# Reshaping an antibody against D-alanyl-D-alanine dipeptidase

The target is D-alanyl-D-alanine dipeptidase: MDVKMRAYGLVDISEVDSTIMVDLMYSRSDNFMQADVYEDFATAYLTPDFAAKIERAQQILREERGDRYSIIIYDAARPLSVQQRMWDLVKDTPSKVYVAPVSKRGGGRHNYGVAVDMSLYDKESGQPLDMGSPVDHFGIRAHINNEASLVKQGLITREAMKNRQYLFHLMDRVGLRPIRKEWWHFQERNSIREVREQNRLLDF

The starting antibody Fv, numbered sequentially along each chain: VH: QVQLQESGPGLVKPSQTLSLTCSFSGFPFNDIILNLGWIRQPSGKGLEWLAHINVNDIARYNPSLKSRLTISKDTSKNQVSLKITSVTAADTAVYFCARFDAQDRKFDSWGQGTLVTVSS VL: DIQMTQSTSSLSASVGDRVTITCRASQSIRSYLNWYQQKPGKAVKLLIYWASSLQSGVPSRFSGSGSGTDYTLTISSLQQEDFATYFCQQSVRYPWTFGQGTKLEIK

Backbone model:
């Protein structure tokens, strides 16, 4: 898998900045699908331009919050073979709504190496910052632009709201935005059409 | 409402196979997120997770007992079963059926438990 | 395997008291920490998951906190029905493991 990632022009984020933490959730069996869909492959790849944005975000984080905190990456470039394996696990269940089916153009931005699932990690506490839900929580607590209401309802803490506000502000400064239902997913502001025109589908 | 009901032999002789059945109702068992499984508690001791299984037959076992455990499901009967081979007095415990939500990683529903005693 | 330790096996308290129960993991569990309540003859009840998330139907006097290896369950004003044994459990990595329990008794 590493050979094919590099042949498609992707870079290993750990070679770009070794201080960035990587813990691919779909390379373990303790995810919502209960399957290792990467078959023990645990390296996060991204396009060079996208990786440079993550590196810059890590540098800003270090400048503002010190060496105590780090970006932690839970998913990045996702080949079509992995996307298909995810789909095959969920397609006959209610969970199919959480995985895009594979078309000849892929399932989404991850299949082009231009999306990342991530959080901020606190090395002193030994865990990610409280963001109001874990990654891959598919309920309302994971939705963005609703944090003040979620705090009033007691569904997330005020600390989680502040941590999300910082995360979104950090990533905005490097040209990345979250998506409405997933606070952890970051992508560029371009359209999916532009992504498909400007990037190579990871059709392996 | 979610209901889990354990059924077991009560008394088993050493070296025999212990068979347990969990009958469930009040939810569809059709989502890969949901697992049904078993947790035990020896008298006056803590809880020990044994195994669970999902709708796609993905089973997980406690490695300390893996060679003696078999979990299975029968969807036509709404049942999940556990077998423990070669039992000893150390297997005397209350056995709970429990539902594990793999999304939130929590045991969100439990049965009341069934006592199994291993005695000569 | 991740070992979960509840250093206190038994606590005595009175109705209305604020009670704190602690749990330590042998390594970081990244807030994948659940709390359960057990009463004799009744099904075990989930109280808190993901360190601080309150399970639906659980009274707001229960709260959870902590990070890394150290976690706490707090009951802000103890009620008669809260006398029980409390277990922590990690769900970061198989096998799922439990603390040995803390029994909360009437003083």
């Amino acid at each position: 898998m590493d050979v094919k990632m590099r042949a498609y022009g992707l870079v290993d984020i750990s070679e770009v900045d070794s201080t960035i933490m990587v813990d691919l959730m779909y390379s373990r069996s303790d995810n919502f699908m209960q399957a290792d869909v990467y078959e023990d492959f645990a390296t996060a790849y991204l396009t060079p331009d996208f990786a440079a944005k993550i590196e810059r975000a890590q540098q800003i984080l270090r400048e503002e919050r010190g060496d105590r905190y780090s970006i932690i990456i839970y998913d990045a470039a996702r080949p079509l073979s992995v996307q298909q394996r995810m789909w095959d696990l969920v397609k006959d269940t209610p969970s199919k709504v959480y995985v895009a089916p594979v078309s000849k153009r892929g399932g989404g931005r991850h299949n082009y190496g231009v999306a990342v699932d991530m959080s901020l990690y606190d090395k002193e506490s030994g865990q990610p910052l409280d963001m109001g839900s874990p990654v891959d929580h598919f309920g309302i607590r994971a939705h963005i632009n609703n944090e003040a209401s979620l705090v009033k309802q007691g569904l997330i803490t005020r600390e989680a709201m502040k941590n999300r506000q910082y995360l979104f502000h950090l990533m905005d400064r490097v040209g990345l935005r979250p998506i409405r239902k997933e606070w952890w997913h970051f992508q560029e502001r371009n359209s999916i059409r532009e992504v498909r025109e400007q990037n190579r589908l990871l059709d392996f | 409402q979610v209901q889990l009901q354990e059924s077991g032999p009560g008394l088993v002789k050493p070296s025999q196979t212990l068979s347990l059945t969990c009958s469930f109702s009040g939810f569809p068992f059709n989502d890969i997120i949901l697992n049904l499984g078993w947790i035990r508690q020896p008298s006056g001791k803590g809880l020990e997770w044994l195994a669970h299984i999902n709708v796609n037959d993905i089973a997980r076992y406690n490695p300390s007992l893996k060679s003696r455990l078999t979990i299975s499901k029968d969807t036509s009967k709404n049942q999940v079963s556990l077998k423990i081979t070669s039992v000893t007095a150390a297997d005397t415990a209350v056995y709970f059926c429990a539902r594990f939500d793999a999304q939130d990683r929590k045991f969100d529903s439990w049965g009341q438990g069934t006592l199994v005693t291993v005695s000569s | 395997d991740i070992q979960m330790t509840q250093s206190t096996s038994s606590l005595s308290a009175s109705v209305g008291d604020r009670v704190t129960i602690t749990c330590r993991a042998s390594q970081s569990i990244r807030s994948y920490l659940n709390w359960y309540q057990q009463k004799p003859g009744k099904a075990v009840k989930l109280l808190i998951y993901w360190a601080s998330s309150l399970q639906s139907g659980v009274p707001s006097r229960f709260s959870g906190s902590g990070s890394g290896t150290d976690y706490t369950l707090t009951i802000s004003s103890l009620q008669q029905e809260d006398f029980a044994t409390y277990f922590c459990q990690q769900s970061v990595r198989y096998p799922w493991t439990f603390g040995q329990g803390t029994k909360l008794e009437i003083k």

Nothing here comes from an assay; every structure and every effect on binding is a model's prediction.

## Step 1

Would heavy-chain R105→G tighten or loosen the grip on the target? Loosen it greatly, the model predicts. This CDR-H3 arginine lies against target D30, forming a salt bridge with it and a hydrogen bond to its backbone. Glycine has no side chain for either job, and the variant cannot be placed reliably. The pairing seems to outweigh any repulsion from nearby target R28. The starting design remains our template, the best so far.

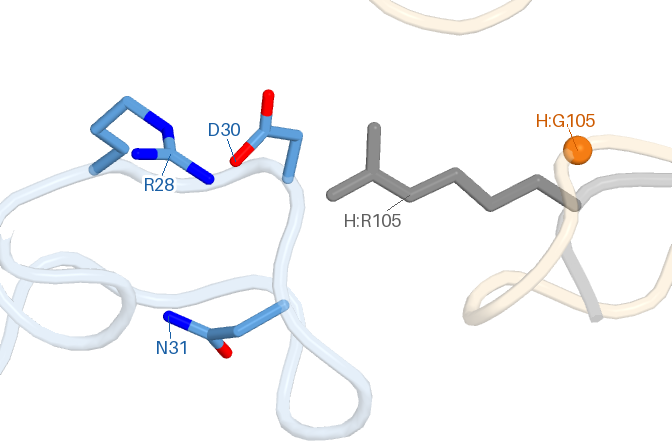
Heavy-chain R105→G laid onto the template's pose, with the old side chain gray, the new residue orange and target R28, D30 and N31 blue. In every panel, a dashed line is a polar contact in that particular model; the text counts only contacts that most of the models share.

## Step 2

Do you think heavy-chain I32→V + A102→Y + Q103→I pushes predicted affinity up or down? Neither direction, it seems. In CDR-H1, valine gives up isoleucine's packing against target M33 and L89 and its backbone hydrogen bond to target Q34. In CDR-H3, tyrosine reaches beyond target Q34 to D30 and N31, while isoleucine still meets target F138 but loses glutamine's bond to the D136 backbone. Gains and losses may cancel, and the template stays.

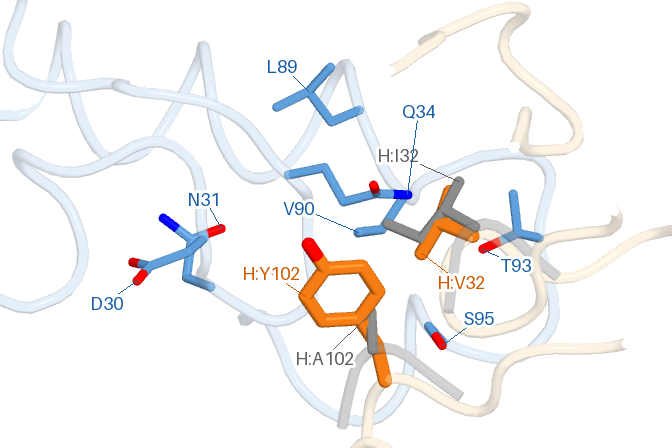
Heavy-chain I32→V + A102→Y near target D30, N31, Q34 and L89.

## Step 3

Does heavy-chain N35→Q help or hurt? Neither, by the prediction. Both amides hydrogen-bond to target Q34 from CDR-H1, and the longer glutamine also rests against it. Elsewhere, heavy-chain D104 gains a salt bridge to target R141, but the additions bring no clear benefit, so we keep asparagine.

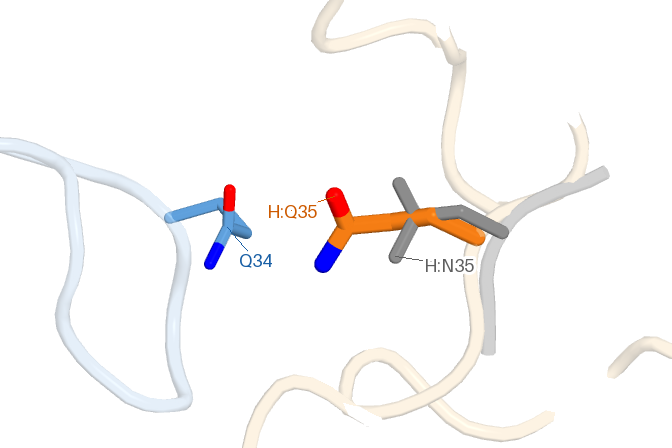
Heavy-chain N35→Q beside target Q34.

## Step 4

Would heavy-chain N30→D + I32→L + I58→L tighten or loosen the modelled grip? Loosen it sharply, leaving no trustworthy structure. In the template, the CDR-H1 asparagine touches target P94, heavy-chain I32 sits against target M33 and L89, and I58 in CDR-H2 only grazes the target. Added charge or altered branching could be responsible, but we cannot separate them. None is kept.

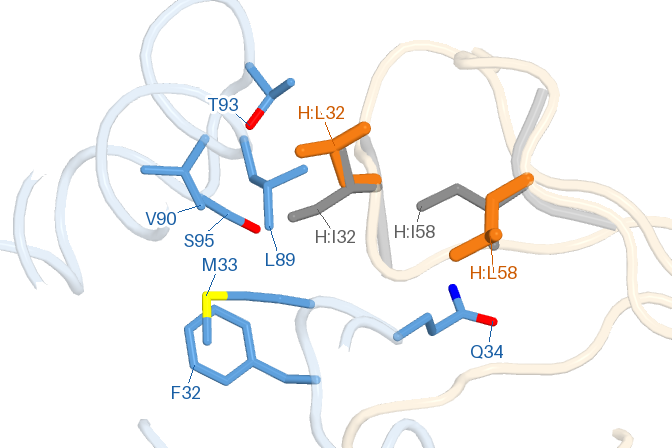
Heavy-chain I32→L + I58→L overlaid on the template's pose, near target M33, Q34 and L89.

## Step 5

Which way would you expect heavy-chain N54→Y to move affinity? Far down, in the calculation. This CDR-H2 asparagine makes only glancing contact with target Q34, so lost contacts explain little. Perhaps there is no room for an aromatic ring, though without a dependable pose that is a guess. Asparagine stays.

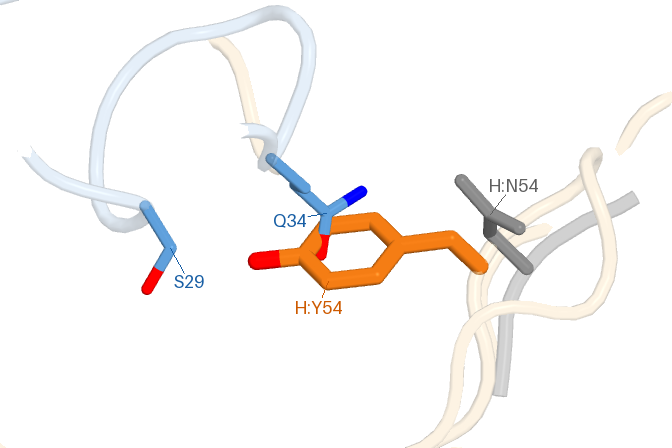
Heavy-chain N54→Y set on the template's pose, beside target S29 and Q34.

## Step 6

Does heavy-chain D31→P + D104→S + light-chain S28→M help or hurt? It hurts predicted binding badly. The original residues hydrogen-bond to target S95, H137 and the G126 backbone, respectively. The replacements may forfeit those bonds, and proline could also distort CDR-H1, but the model settles on no clear complex. The template stands.

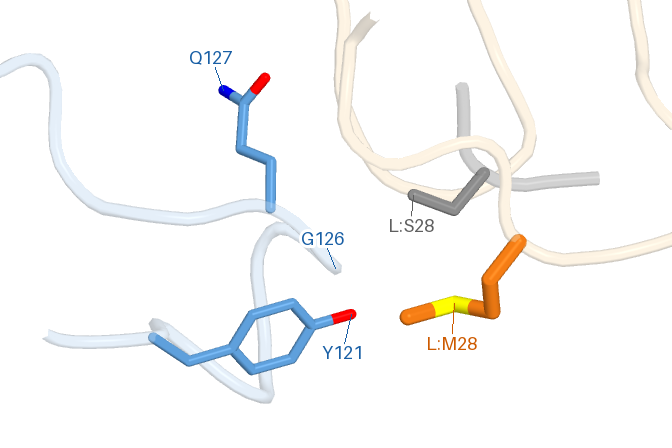
Light-chain S28→M near target Y121, G126 and Q127.

## Step 7

Is the hold tighter or looser with heavy-chain N35→E + light-chain R30→P + Y49→P? Much looser, as computed, with no reliable placement. In the template, heavy-chain N35 bonds to target Q34, light-chain R30 in CDR-L1 pairs with target D23, and light-chain Y49 in the framework bonds to target R141. Prolines cannot supply such side-chain bonds and may strain the fold, though no mutation is tested alone. We discard the set.

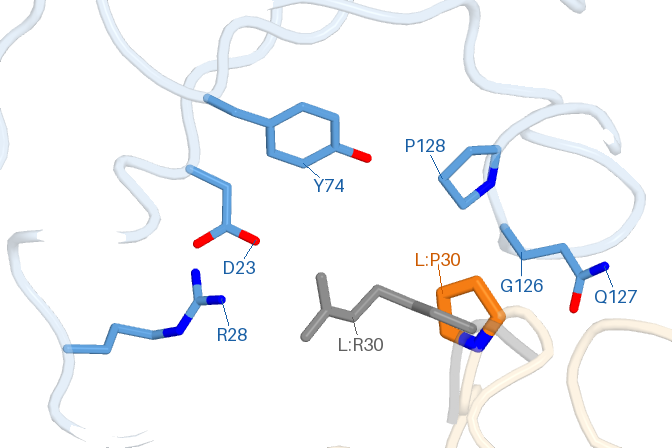
Light-chain R30→P laid onto the template's pose, near target D23, R28, Q127 and P128.

## Step 8

What is your view of heavy-chain D31→H: affinity up or down? Steeply down, the model says. The CDR-H1 aspartate nestles against target P94 and hydrogen-bonds to S95. Histidine is bulkier and lacks the negative charge, and no convincing pose emerges, which suggests this spot prefers a compact hydrogen-bond acceptor. Aspartate stays.

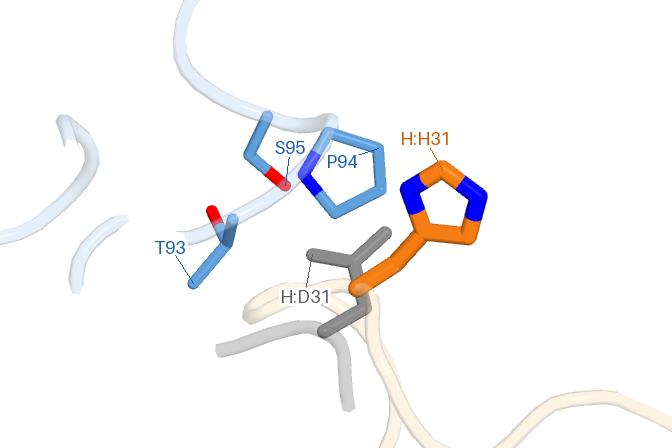
Heavy-chain D31→H beside target T93, P94 and S95.

## Step 9

Does heavy-chain Q103→V help or hurt? It hurts predicted binding, so we keep glutamine, which lies against target F138 and bonds to the D136 backbone. The valine variant's pose is uncertain. Isoleucine lost that bond in step 2 without an overall penalty, so either valine is too short to reach target F138 well, or the accompanying mutations compensated there.

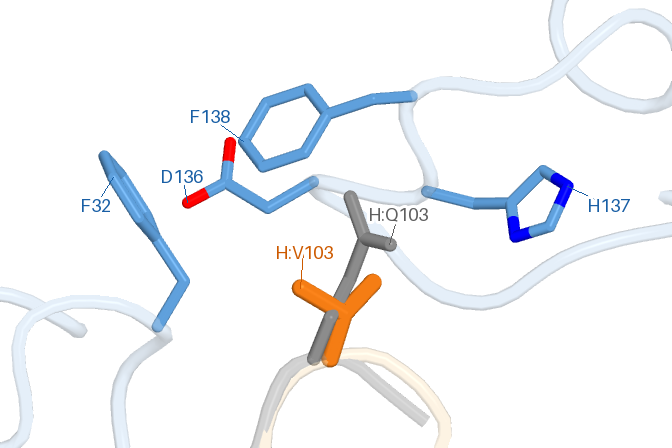
Heavy-chain Q103→V near target F32, D136, H137 and F138.

## Step 10

Would heavy-chain I32→V alone tighten or loosen the grip? Tighten it, the model predicts. Valine keeps the backbone hydrogen bond to target Q34 and leans on target T93 in place of M33 and L89. Shedding a carbon may let CDR-H1 sit more comfortably, even though light-chain Y49 loses its bond to target R141. The other mutations in step 2 apparently masked this benefit. This variant becomes the template.

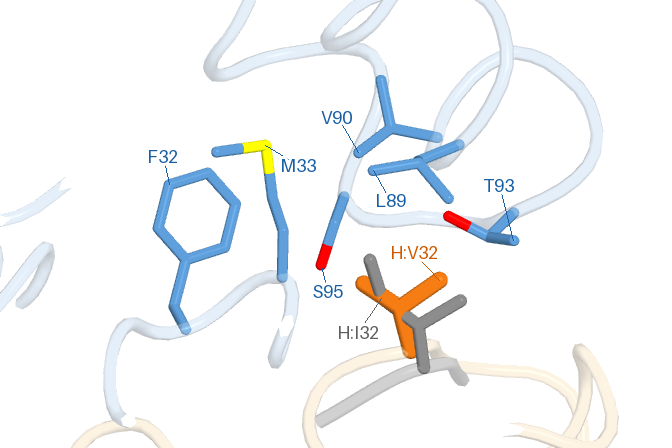
Heavy-chain I32→V among target F32, M33, L89 and T93.

## Step 11

Would you say heavy-chain R60→H + F100→Y + light-chain V92→Y sends affinity up or down? Up, by a large predicted margin. In CDR-H2, histidine keeps arginine's hydrogen bond to target S29 and trades a bond to the Q34 backbone for packing against that residue. The CDR-H3 tyrosine just brushes target Q34, and the CDR-L3 tyrosine skims target D23 and D30.

Elsewhere, heavy-chain V32 now meets target M33, and light-chain R93 gains a salt bridge to target D23 while nearing the like-charged R28. The benefit may be partly indirect, and no single mutation earns the credit. All three enter the template.

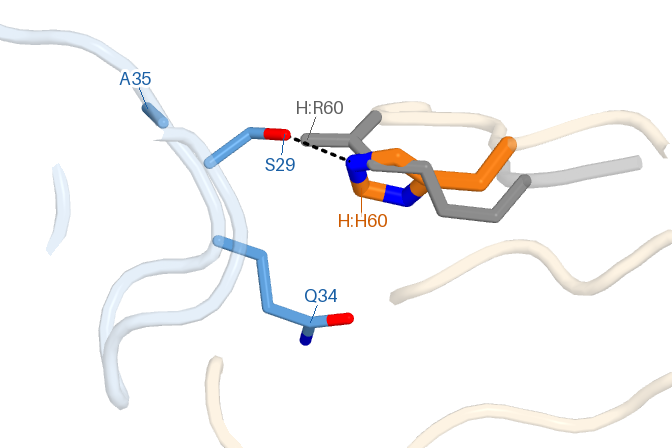
Heavy-chain R60→H beside target S29, Q34 and A35.

## Step 12

Does heavy-chain H60→Y + R105→Y + light-chain Y94→Q help or hurt? It hurts severely in the model, which finds no convincing complex. The histidine bonds to target S29, while the arginine and the CDR-L3 tyrosine both lie against target D30. Losing arginine's salt bridge would echo step 1, although the other changes may contribute. The template is unchanged.

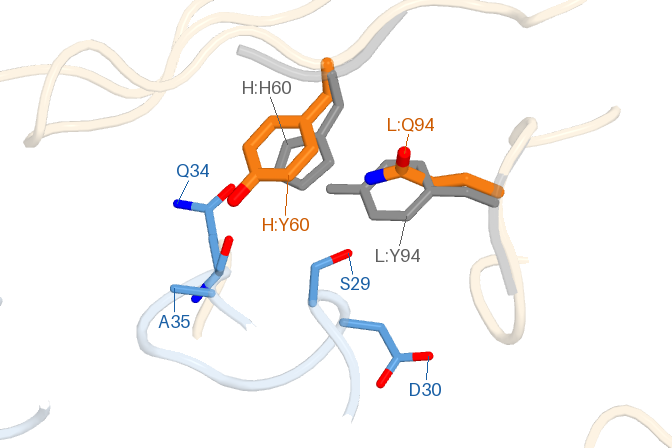
Heavy-chain H60→Y + light-chain Y94→Q overlaid on the template's pose, near target S29, D30 and Q34.

## Step 13

Will heavy-chain D31→T + N54→D + light-chain R93→E firm up or slacken the hold? Slacken it greatly, by prediction, with the pose left unresolved. Light-chain R93 in CDR-L3 forms salt bridges with target D23 and D30, which would probably repel a glutamate. Both heavy-chain positions have also been sensitive to single mutations, so the blame may be shared. We keep none.

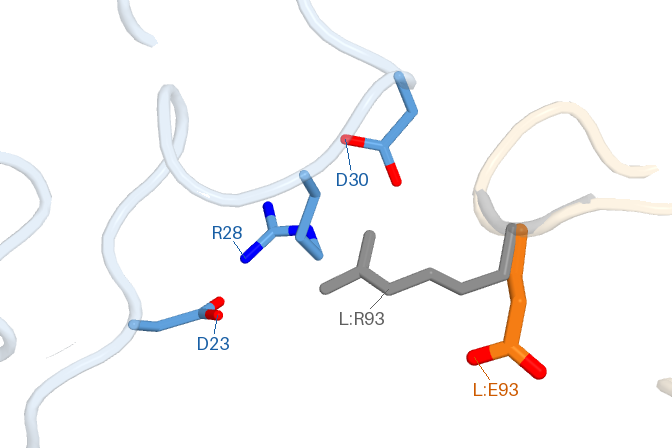
Light-chain R93→E set on the template's pose, near target D23, R28 and D30.

## Step 14

Up or down: where do you expect affinity to go with heavy-chain N30→D + light-chain R30→Y + Y94→G? Far down, as modelled. The aspartate still touches target P94. The new tyrosine lies against target Y121, Q127 and P128 but cannot replace arginine's salt bridge to D23, and glycine abandons the contact with target D30. Those light-chain losses plausibly outweigh the added packing, and the template stays.

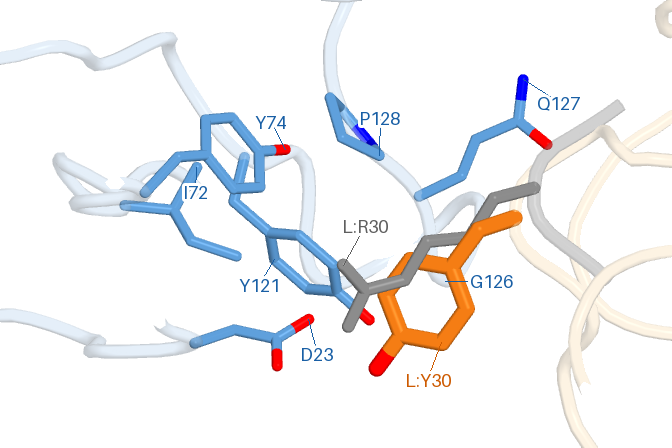
Light-chain R30→Y among target D23, Y121, Q127 and P128.

## Step 15

Does heavy-chain N35→A help or hurt? It helps predicted binding. Alanine surrenders the hydrogen bond to target Q34, but the backbone of heavy-chain L34 now bonds to that glutamine, and heavy-chain Y100 closes against it. Heavy-chain N56 also gains packing with target L89. A small side chain seems to let its neighbours approach, room that glutamine in step 3 would not offer. Alanine joins the template.

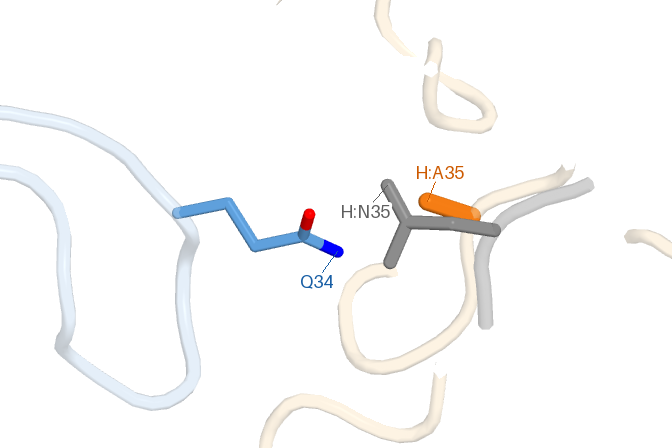
Heavy-chain N35→A beside target Q34.

## Step 16

Would heavy-chain Y100→R + light-chain S28→Y + Y92→H tighten or loosen the grip? Loosen it considerably, the calculation says. Arginine adds a hydrogen bond to target Q34, but heavy-chain L34 and N56 lose the contacts they just gained. The CDR-L1 tyrosine rests on target S125 and G126 without serine's bond to the G126 backbone, and histidine scarcely reaches target D30. Disturbing the fit around Q34 may be part of the cost. We keep the template.

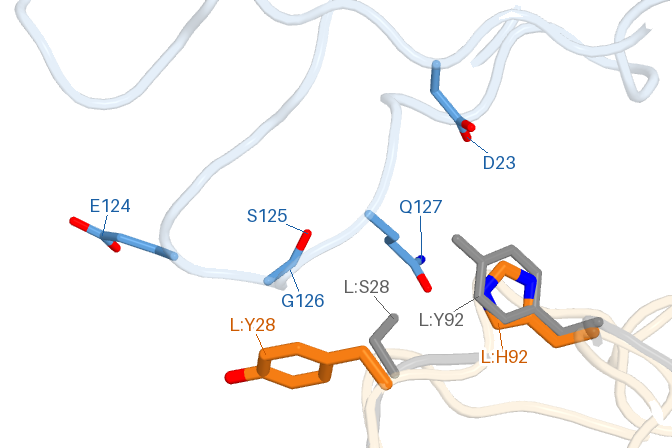
Light-chain S28→Y + Y92→H near target D23, S125, G126 and Q127.

## Step 17

In your opinion, does heavy-chain N30→W + A102→L + Q103→D raise or lower affinity? It lowers computed affinity greatly and leaves no credible pose. In the template, the asparagine only skirts target D92, T93 and P94, the alanine fits against target F32 and Q34, and the glutamine lies on target F138. Extra bulk, or a charge beside that aromatic ring, could explain the result. None carries forward.

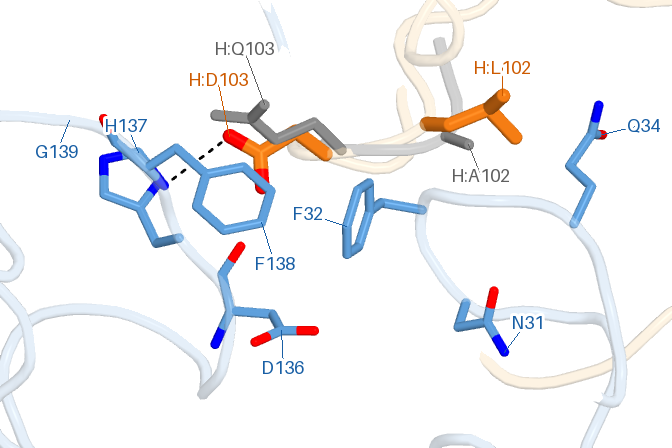
Heavy-chain A102→L + Q103→D near target F32, Q34, D136 and F138.

## What does this target want?

The best design comes from step 15 and is predicted to bind far better than the start. It carries heavy-chain I32→V + N35→A + R60→H + F100→Y + light-chain V92→Y.

Its sequence: VH: QVQLQESGPGLVKPSQTLSLTCSFSGFPFNDVILALGWIRQPSGKGLEWLAHINVNDIAHYNPSLKSRLTISKDTSKNQVSLKITSVTAADTAVYFCARYDAQDRKFDSWGQGTLVTVSS VL: DIQMTQSTSSLSASVGDRVTITCRASQSIRSYLNWYQQKPGKAVKLLIYWASSLQSGVPSRFSGSGSGTDYTLTISSLQQEDFATYFCQQSYRYPWTFGQGTKLEIK

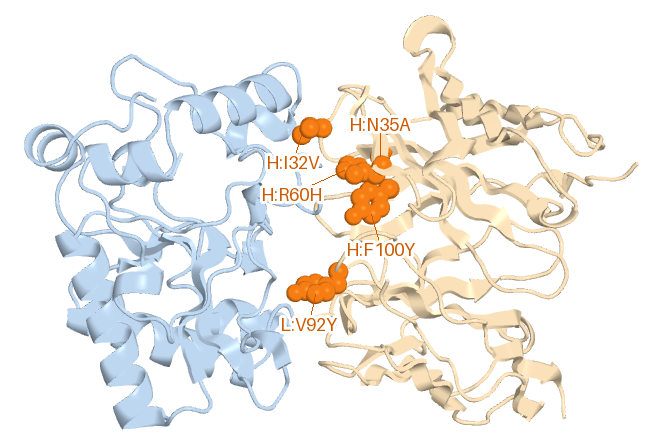
The whole final complex, with the target pale blue, the binder pale orange and side chains that differ from the start as orange spheres.

The predictions favor a close fit around target Q34. The backbone of heavy-chain V32, I33 and L34 hydrogen-bonds to it, while heavy-chain H60, Y100 and A102 surround it. Small nonpolar side chains at heavy-chain 32 and 35 each help on their own; heavy-chain H60 and Y100 and light-chain Y92 are supported only as a group.

They also favor positive charge facing target D23 and D30, supplied by heavy-chain R105 and light-chain R30 and R93, with the clearest evidence for R105. Around these, heavy-chain D31 offers a compact acceptor to target S95, heavy-chain Q103 has the length to lie on target F138, and the aromatic light-chain Y32 and W50, never varied here, cover target P134.

The predictions argue against removing those arginines, putting a large ring at heavy-chain 31 or 54, or shortening heavy-chain 103 to valine. Prolines at the interface also fare poorly, though they appear only alongside other mutations.